Minibinder variants against bacterial segregation and condensation protein B

Target sequence: MDPVTLKRTIEALLFAAGAPVTLPQIVEVVDDLDTRTARRLLTELQEEYDADARGFKLVEVQKGYQLATRQDYSESVQKLFTKEIASRLSPAALEALAIVAYHQPVTRAEVEDIRGVNSDSVLNSLIERKLVTISGRRDVPGRPLLYATTDRFLEHFGLRDVADLPSLDELGEMFARPTALAADDVHAA

Starting binder sequence: MSLEERRRELIDRVLEVIHTGRGIYSKETRFFLMTIVITLRSNNLEEYLELIKQLEIVLRRIRPEEASEEVVQLFRDVLEYLKEVRDS

Predicted complex (target, then binder):
């Protein structure tokens, strides 16, 4: 496969994945590609995106390589994410949603224990918005309702499964590392 | 200001950022802000120590296209609070 075709194949993989792709994954999927060539082509792609001032750039993160939007467009990107969910929920509802997402299945009393305030209204609001649902009852006296997140919650957060919620110890890995791929000094030198 | 008052103030500040969306430029930043709220509410030292580690990593790595300087400063303020709790 010629170098141009290999480069465009890698580009298509980065776009289609929507998440970081490792160097081994790229080498495994693309015929006639070794690690050295893949790394070179990734560097070339980064340089091309930067030279063309594309709306996105190539970054290396702990979990591999991915496309990221450029700073110049941060305001438009912010509007997109804000419009999706956070702009329609009160701060109290957002807090309750986070608690349910990370502690589900969870009772109202358990949410209230974490929040320190009555949570009946905010949980009803989340149910009305289809972000939270009643998943059952706990087998204890009173048989209180259990709350869990819905498929609509997963759609809005770009998750396939609730298990894909990042744990506390994974959060740093979600952010790009400072590398040659992100070197601003190249342009100043 | 007492440590408890600072914790409540930080929770309110983080929730306001999540609510307005101001300065949030990536889904990764949004998830991190949500996790900060949950961790501060837990008031759990083990989780605080882990959040210190993660905040230090994030502050070294975070780029302007992921969050505004105001949000990055909020991360620094949370880190300072957590370290004070650890050391007290």
């Amino acid at each position: 496969m010629d170098p141009v075709t290999l480069k465009r194949t890698i580009e298509a993989l980065l776009f289609a994945a929507g998440a970081p792709v490792t160097l081994p994954q790229i080498v495994e999927v693309v015929d006639d590609l070794d690690t050295r060539t893949a790394r070179r082509l990734l560097t070339e792609l980064q340089e091309e995106y930067d030279a063309d001032a594309r709306g996105f750039k190539l970054v290396e993160v702990q979990k591999g390589y991915q496309l990221a939007t450029r700073q110049d467009y941060s305001e438009s990107v912010q509007k997109l994410f804000t419009k999706e969910i956070a702009s329609r929920l009160s701060p109290a509802a957002l807090e309750a949603l986070a608690i349910v997402a990370y502690h589900q299945p969870v009772t109202r009393a358990e949410v209230e224990d974490i929040r320190g305030v009555n949570s009946d209204s905010v949980l009803n609001s989340l149910i009305e918005r289809k972000l939270v649902t009643i998943s059952g009852r706990r087998d204890v006296p009173g048989r209180p309702l259990l709350y869990a997140t819905t498929d609509r919650f997963l759609e809005h957060f770009g998750l396939r499964d609730v298990a894909d919620l990042p744990s506390l110890d994974e959060l740093g890995e979600m952010f790009a590392r400072p590398t040659a791929l992100a070197a601003d000094d190249v342009h100043a030198a | 200001m007492s440590l408890e008052e600072r914790r409540r103030e930080l929770i309110d500040r983080v929730l306001e950022v999540i609510h307005t969306g101001r300065g949030i430029y990536s889904k990764e930043t949004r998830f991190f802000l949500m996790t900060i709220v949950i961790t501060l509410r837990s008031n759990n030292l083990e989780e605080y120590l882990e959040l210190i580690k993660q905040l230090e990593i994030v502050l070294r790595r975070i780029r302007p296209e992921e969050a505004s300087e105001e949000v990055v400063q909020l991360f620094r303020d949370v880190l300072e609070y957590l370290k004070e709790v650890r050391d007290s």

All structures and binding outcomes here were predicted by modelling, and none was measured.

1. Y25Q left predicted affinity about level with the starting design, which remained the template. Tyr25, in a binder loop, had rested against the target's Ser74 and Gln78, whereas glutamine found no lasting partner. This aromatic contact apparently contributed little.

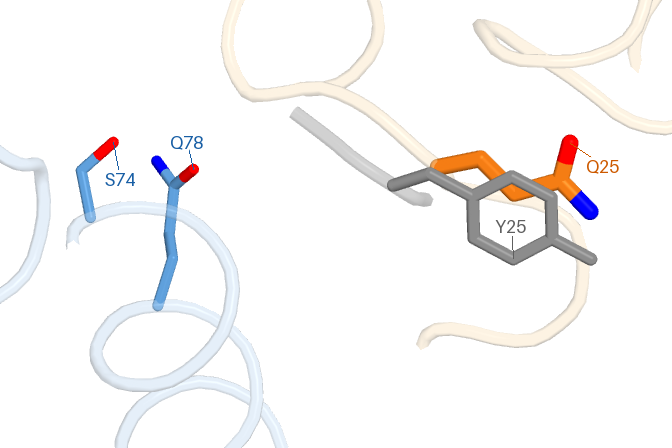
Y25Q beside target Ser74 and Gln78, with the old side chain in gray, the new one in orange and target residues in blue. Here and below, any dashes link polar atoms that lie close in one sampled model; the text follows the consensus of the predictions, so the two can differ.

2. L15E+E66Q had a negative predicted effect and was dropped. In the template, Leu15 on helix 1 lay against target Pro91 and Glu95, and the loop residue Glu66 touched target Phe175. The candidate could not be placed reliably, so its contacts were unknown. A carboxylate near Glu95 may have replaced packing with repulsion, but the two changes were not separated.

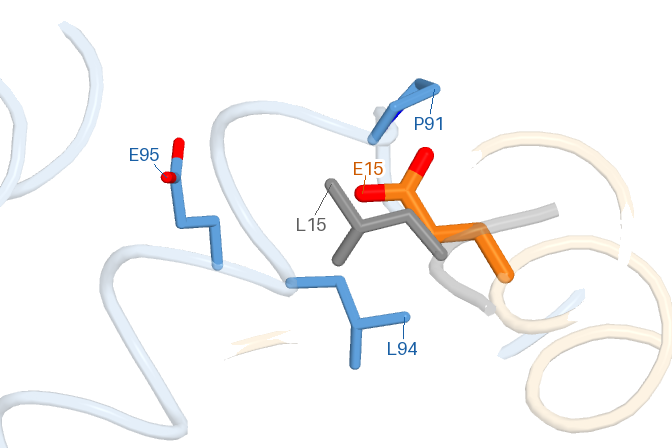
L15E with target Pro91, Leu94 and Glu95.

3. With R63D, the predicted effect was neutral and the template stayed. Neither side chain at this binder loop position engaged the target consistently, which probably explained why reversing the charge was tolerated. Elsewhere, binder Tyr25 lost touch with target Ser74.

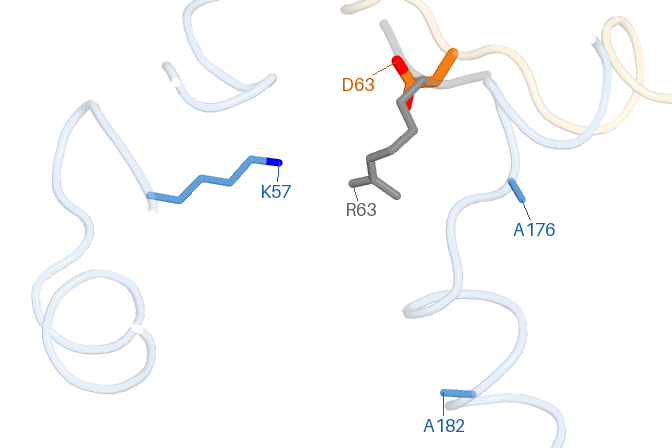
R63D with target Lys57, Ala176 and Ala182.

4. The E66I candidate was about as likely to bind as the template, by the model, and was not kept. Isoleucine in the binder loop met target Phe175 as glutamate had. A more hydrophobic side chain thus brought no new partner and no evident advantage.

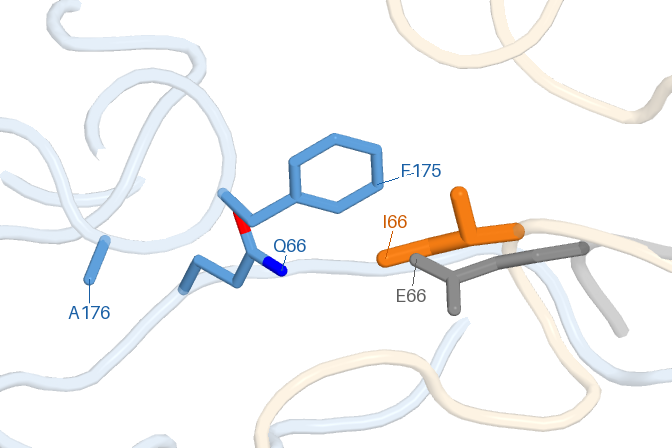
E66I with target Gln66, Phe175 and Ala176.

5. Predicted affinity fell with V37H, and the change was discarded. Val37 on binder helix 2 had sat against target Glu95, but the histidine candidate gave no dependable binding geometry. The larger, polar ring may not have fitted the space occupied by valine, though there were no modelled contacts to confirm this.

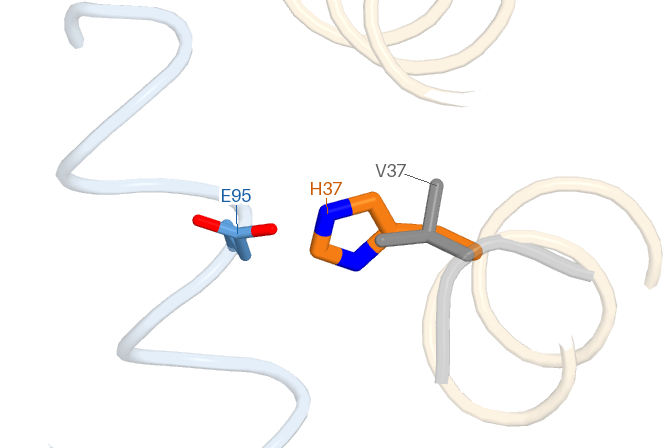
V37H near target Glu95, with the candidate laid onto the template's pose.

6. I18M raised predicted affinity sharply, and this candidate became the template. Both side chains, on binder helix 1, pressed against target Leu94. Elsewhere, hydrogen bonds formed from the backbone of binder Thr20 to target Thr82 and from binder Lys27 to the backbone of target Gly18, while binder Glu65 reached target Arg70. Flexible, unbranched methionine may have settled better against the leucine and let other parts of the binder engage. The unchanged partner alone did not explain so large a gain.

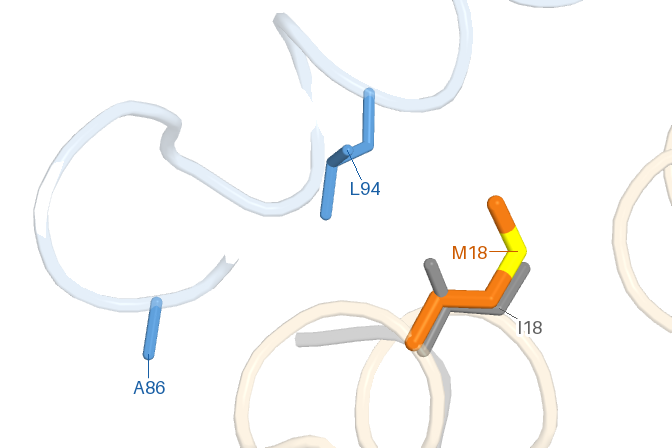
I18M with target Ala86 and Leu94.

7. R30L+V58M made the binder less likely to bind, by the model, and was rejected. Arg30 on binder helix 2 had touched the target's Phe81, Ile85 and Phe157, formed a salt bridge with its Glu84, and hydrogen-bonded to its backbone at His156 and Phe157. Leucine retained only the packing against Phe157. On binder helix 3, Met58 met target Phe175 as valine had. The lost arginine network could have outweighed gains such as a salt bridge from binder Arg61 to target Glu173, but the bulkier Met58 could also have been responsible.

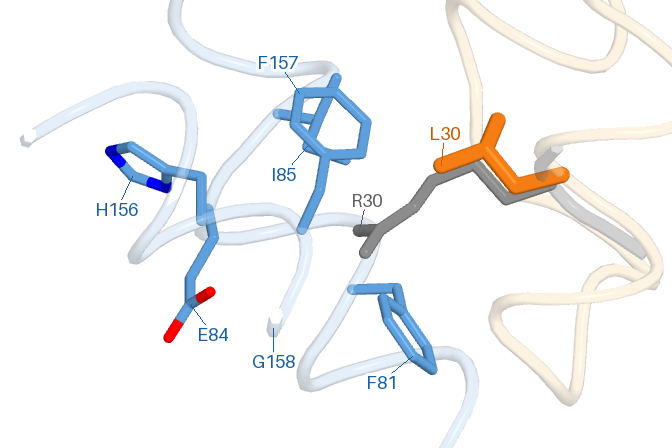
R30L with target Phe81, Glu84, Ile85, His156, Phe157 and Gly158.

8. P64D made no appreciable difference to predicted affinity, so the template was retained. Proline and aspartate both leaned on target Gln71, suggesting that this binder loop did not need proline's rigidity to hold the contact.

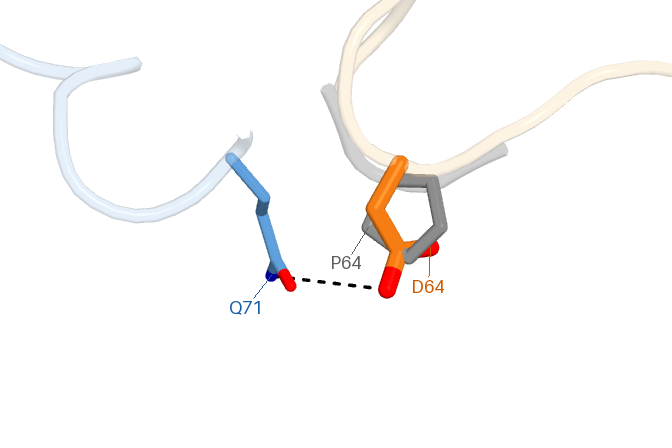
P64D with target Gln71.

9. For I57S+R61E, both on binder helix 3, the predicted effect was strongly negative, and neither change was kept. Ile57 had covered target Gly172, which the smaller serine only grazed. Arg61 had hydrogen-bonded to the target's Gln62 and Gly172 backbone and lain along its Phe175, Ala176 and Arg177. Glutamate kept just Phe175 and Ala176. Reduced packing and lost hydrogen bonds probably cost more than was gained by removing a positive charge near Arg177, though each change's share was unknown.

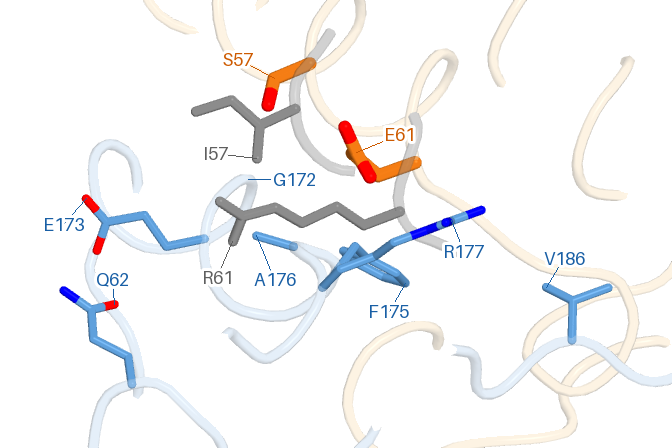
I57S+R61E with target Gln62, Gly172, Glu173, Phe175, Ala176, Arg177 and Val186.

10. R30M+T35I had a positive predicted effect, and both helix 2 changes entered the template. Binder Ile35 kept threonine's contacts with target Leu168 and Leu171 and added Tyr102, plausibly because a fully nonpolar side chain suited that hydrophobic patch. Binder Met30 gave up arginine's polar network and touched only target Phe157, as leucine had in candidate 7. The network was therefore dispensable in this combination, although neither change could be credited alone.

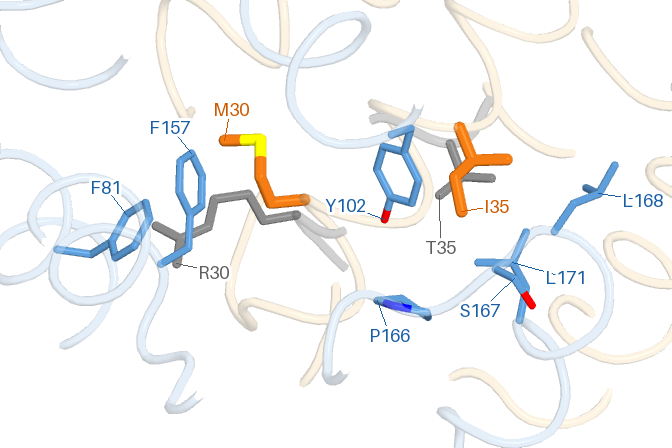
R30M+T35I with target Phe81, Tyr102, Phe157, Pro166, Ser167, Leu168 and Leu171.

11. Predicted affinity held steady with K27V+E47Y, which was not carried forward. On binder helix 2, lysine's hydrogen bond to the backbone of target Gly158 gave way to valine packing against target Phe157. On helix 3, Tyr47 only brushed target Leu168, where glutamate had made fuller contact. The changes may have offset each other, or both may have mattered little.

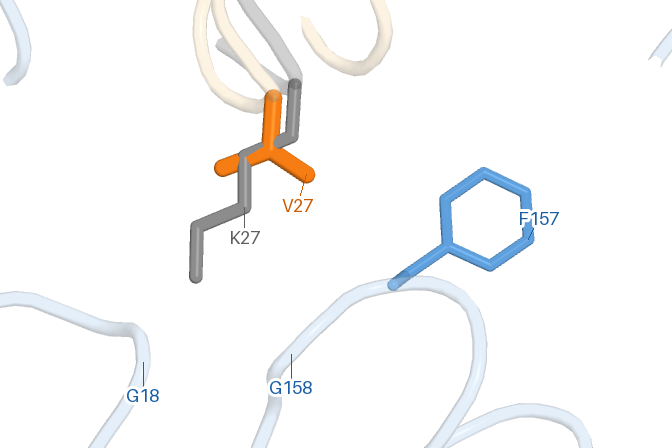
K27V with target Gly18, Phe157 and Gly158.

12. The S42K candidate was more likely to bind, by the model, and became the template. Ser42 on binder helix 2 had lacked a stable partner, whereas lysine hydrogen-bonded to target His103 and lay against target Ile114. Its long aliphatic stem and polar tip seemed to span a gap that serine could not. The binder also shifted, bringing its Arg22 to target Leu94 and its Glu28 and Phe31 to target Leu171, which binder Ile35 no longer touched. The benefit may therefore have been spread across the interface.

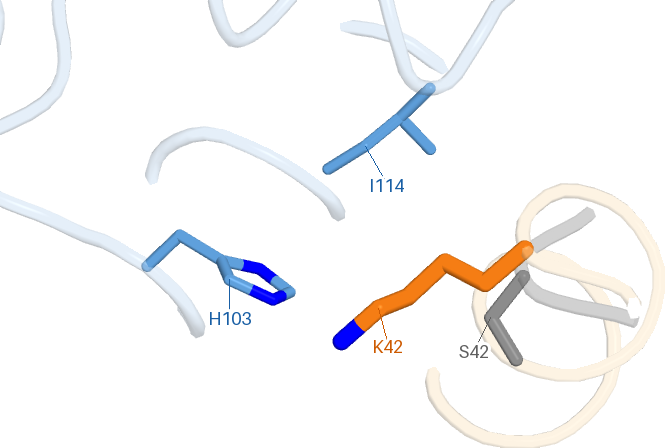
S42K with target His103 and Ile114.

13. Predicted affinity fell steeply with L15W, so the template kept leucine. Tryptophan on binder helix 1 preserved the contact with target Glu95 and even added a hydrogen bond to it. However, the binder moved: its Ile24 and Tyr25 gained contacts, but its Arg22 left target Leu94, and its Glu28 and Phe31 left target Leu171. The bulky ring probably forced a poorer overall fit.

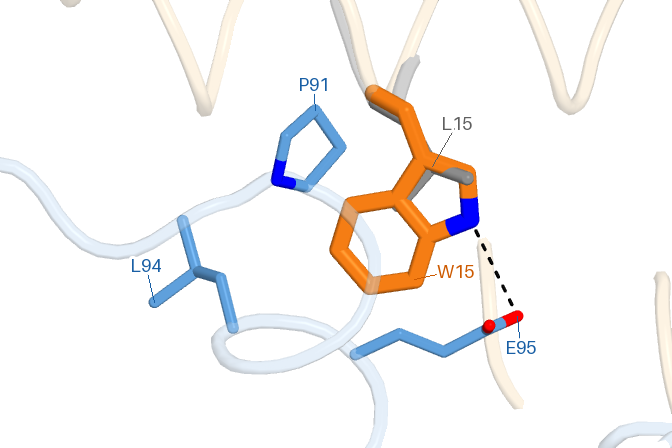
L15W with target Pro91, Leu94 and Glu95, the old binder laid onto the new pose.

14. H19Q was neutral in its predicted effect and was not adopted. Like histidine, glutamine on binder helix 1 hydrogen-bonded to the target's Leu89 backbone and touched its Pro91 and Leu94. The amide appeared to be an adequate substitute for the ring, although the pose shifted and some contacts elsewhere were exchanged.

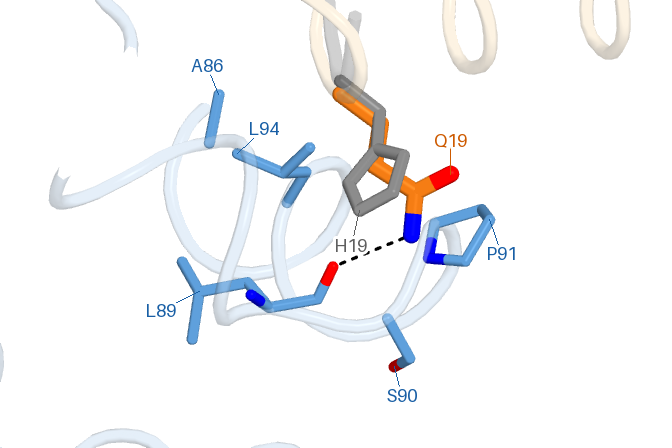
H19Q with target Ala86, Leu89, Ser90, Pro91 and Leu94, the old binder laid onto the new pose.

15. Q54K left the binder about equally likely to bind, by the model, and the template stood. Lysine on binder helix 3 still touched target Leu168 and replaced glutamine's hydrogen bond to target Asp169 with packing and a salt bridge. Losses elsewhere, including the hydrogen bond from binder Lys42 to target His103, may have cancelled any benefit from the charge pair.

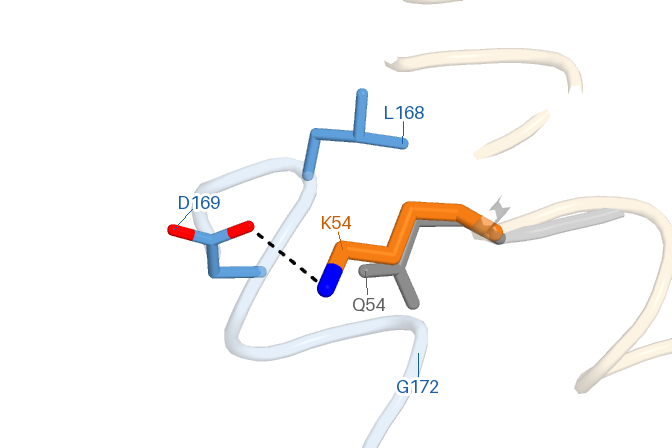
Q54K with target Leu168, Asp169 and Gly172, the old binder laid onto the new pose.

The best design overall was candidate 12, carrying I18M+R30M+T35I+S42K. Its predicted affinity was far above that of the start, and its interface was modelled with confidence.

Final binder sequence: MSLEERRRELIDRVLEVMHTGRGIYSKETMFFLMIIVITLRKNNLEEYLELIKQLEIVLRRIRPEEASEEVVQLFRDVLEYLKEVRDS

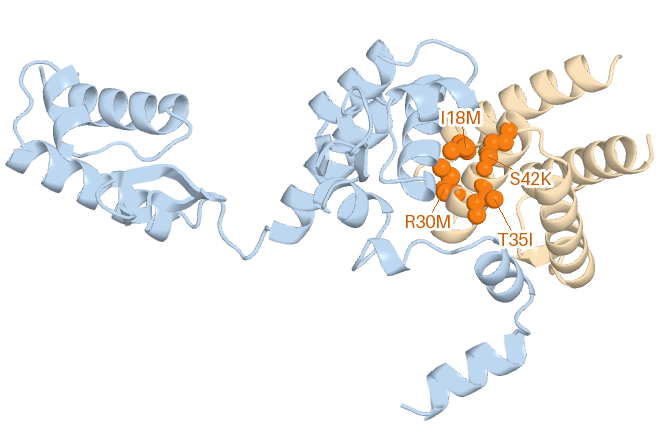
The whole final complex, with the target in pale blue, the binder in pale orange and side chains that differ from the start as orange spheres.

Against this target, the predictions favored a broad hydrophobic face supported by long polar side chains. On binder helix 1, that meant Leu15 against target Glu95, flexible Met18 against target Leu94, and a hydrogen-bond donor at position 19. On helix 2, the nonpolar Phe31, Phe32, Met34, Ile35 and Ile38 covered a target surface including Ala98, Tyr102, Phe157, Leu168 and Leu171. Of these binder positions only 35 was varied, together with position 30, whose methionine had no steady contact in the final model. Binder Arg41 paired with target Glu95, and a long hydrogen-bond donor, Lys42, reached target His103. Binder helix 3 lay along the target from Leu168 to Ala176.

The predictions argued against tryptophan at binder position 15 and histidine at 37, and against the pairs L15E+E66Q, R30L+V58M and especially I57S+R61E. They were indifferent to the single changes tried at binder loop positions 25, 63, 64 and 66. An added hydrogen bond or salt bridge did not by itself ensure higher predicted affinity, which appeared to depend on how the whole binder sat afterward.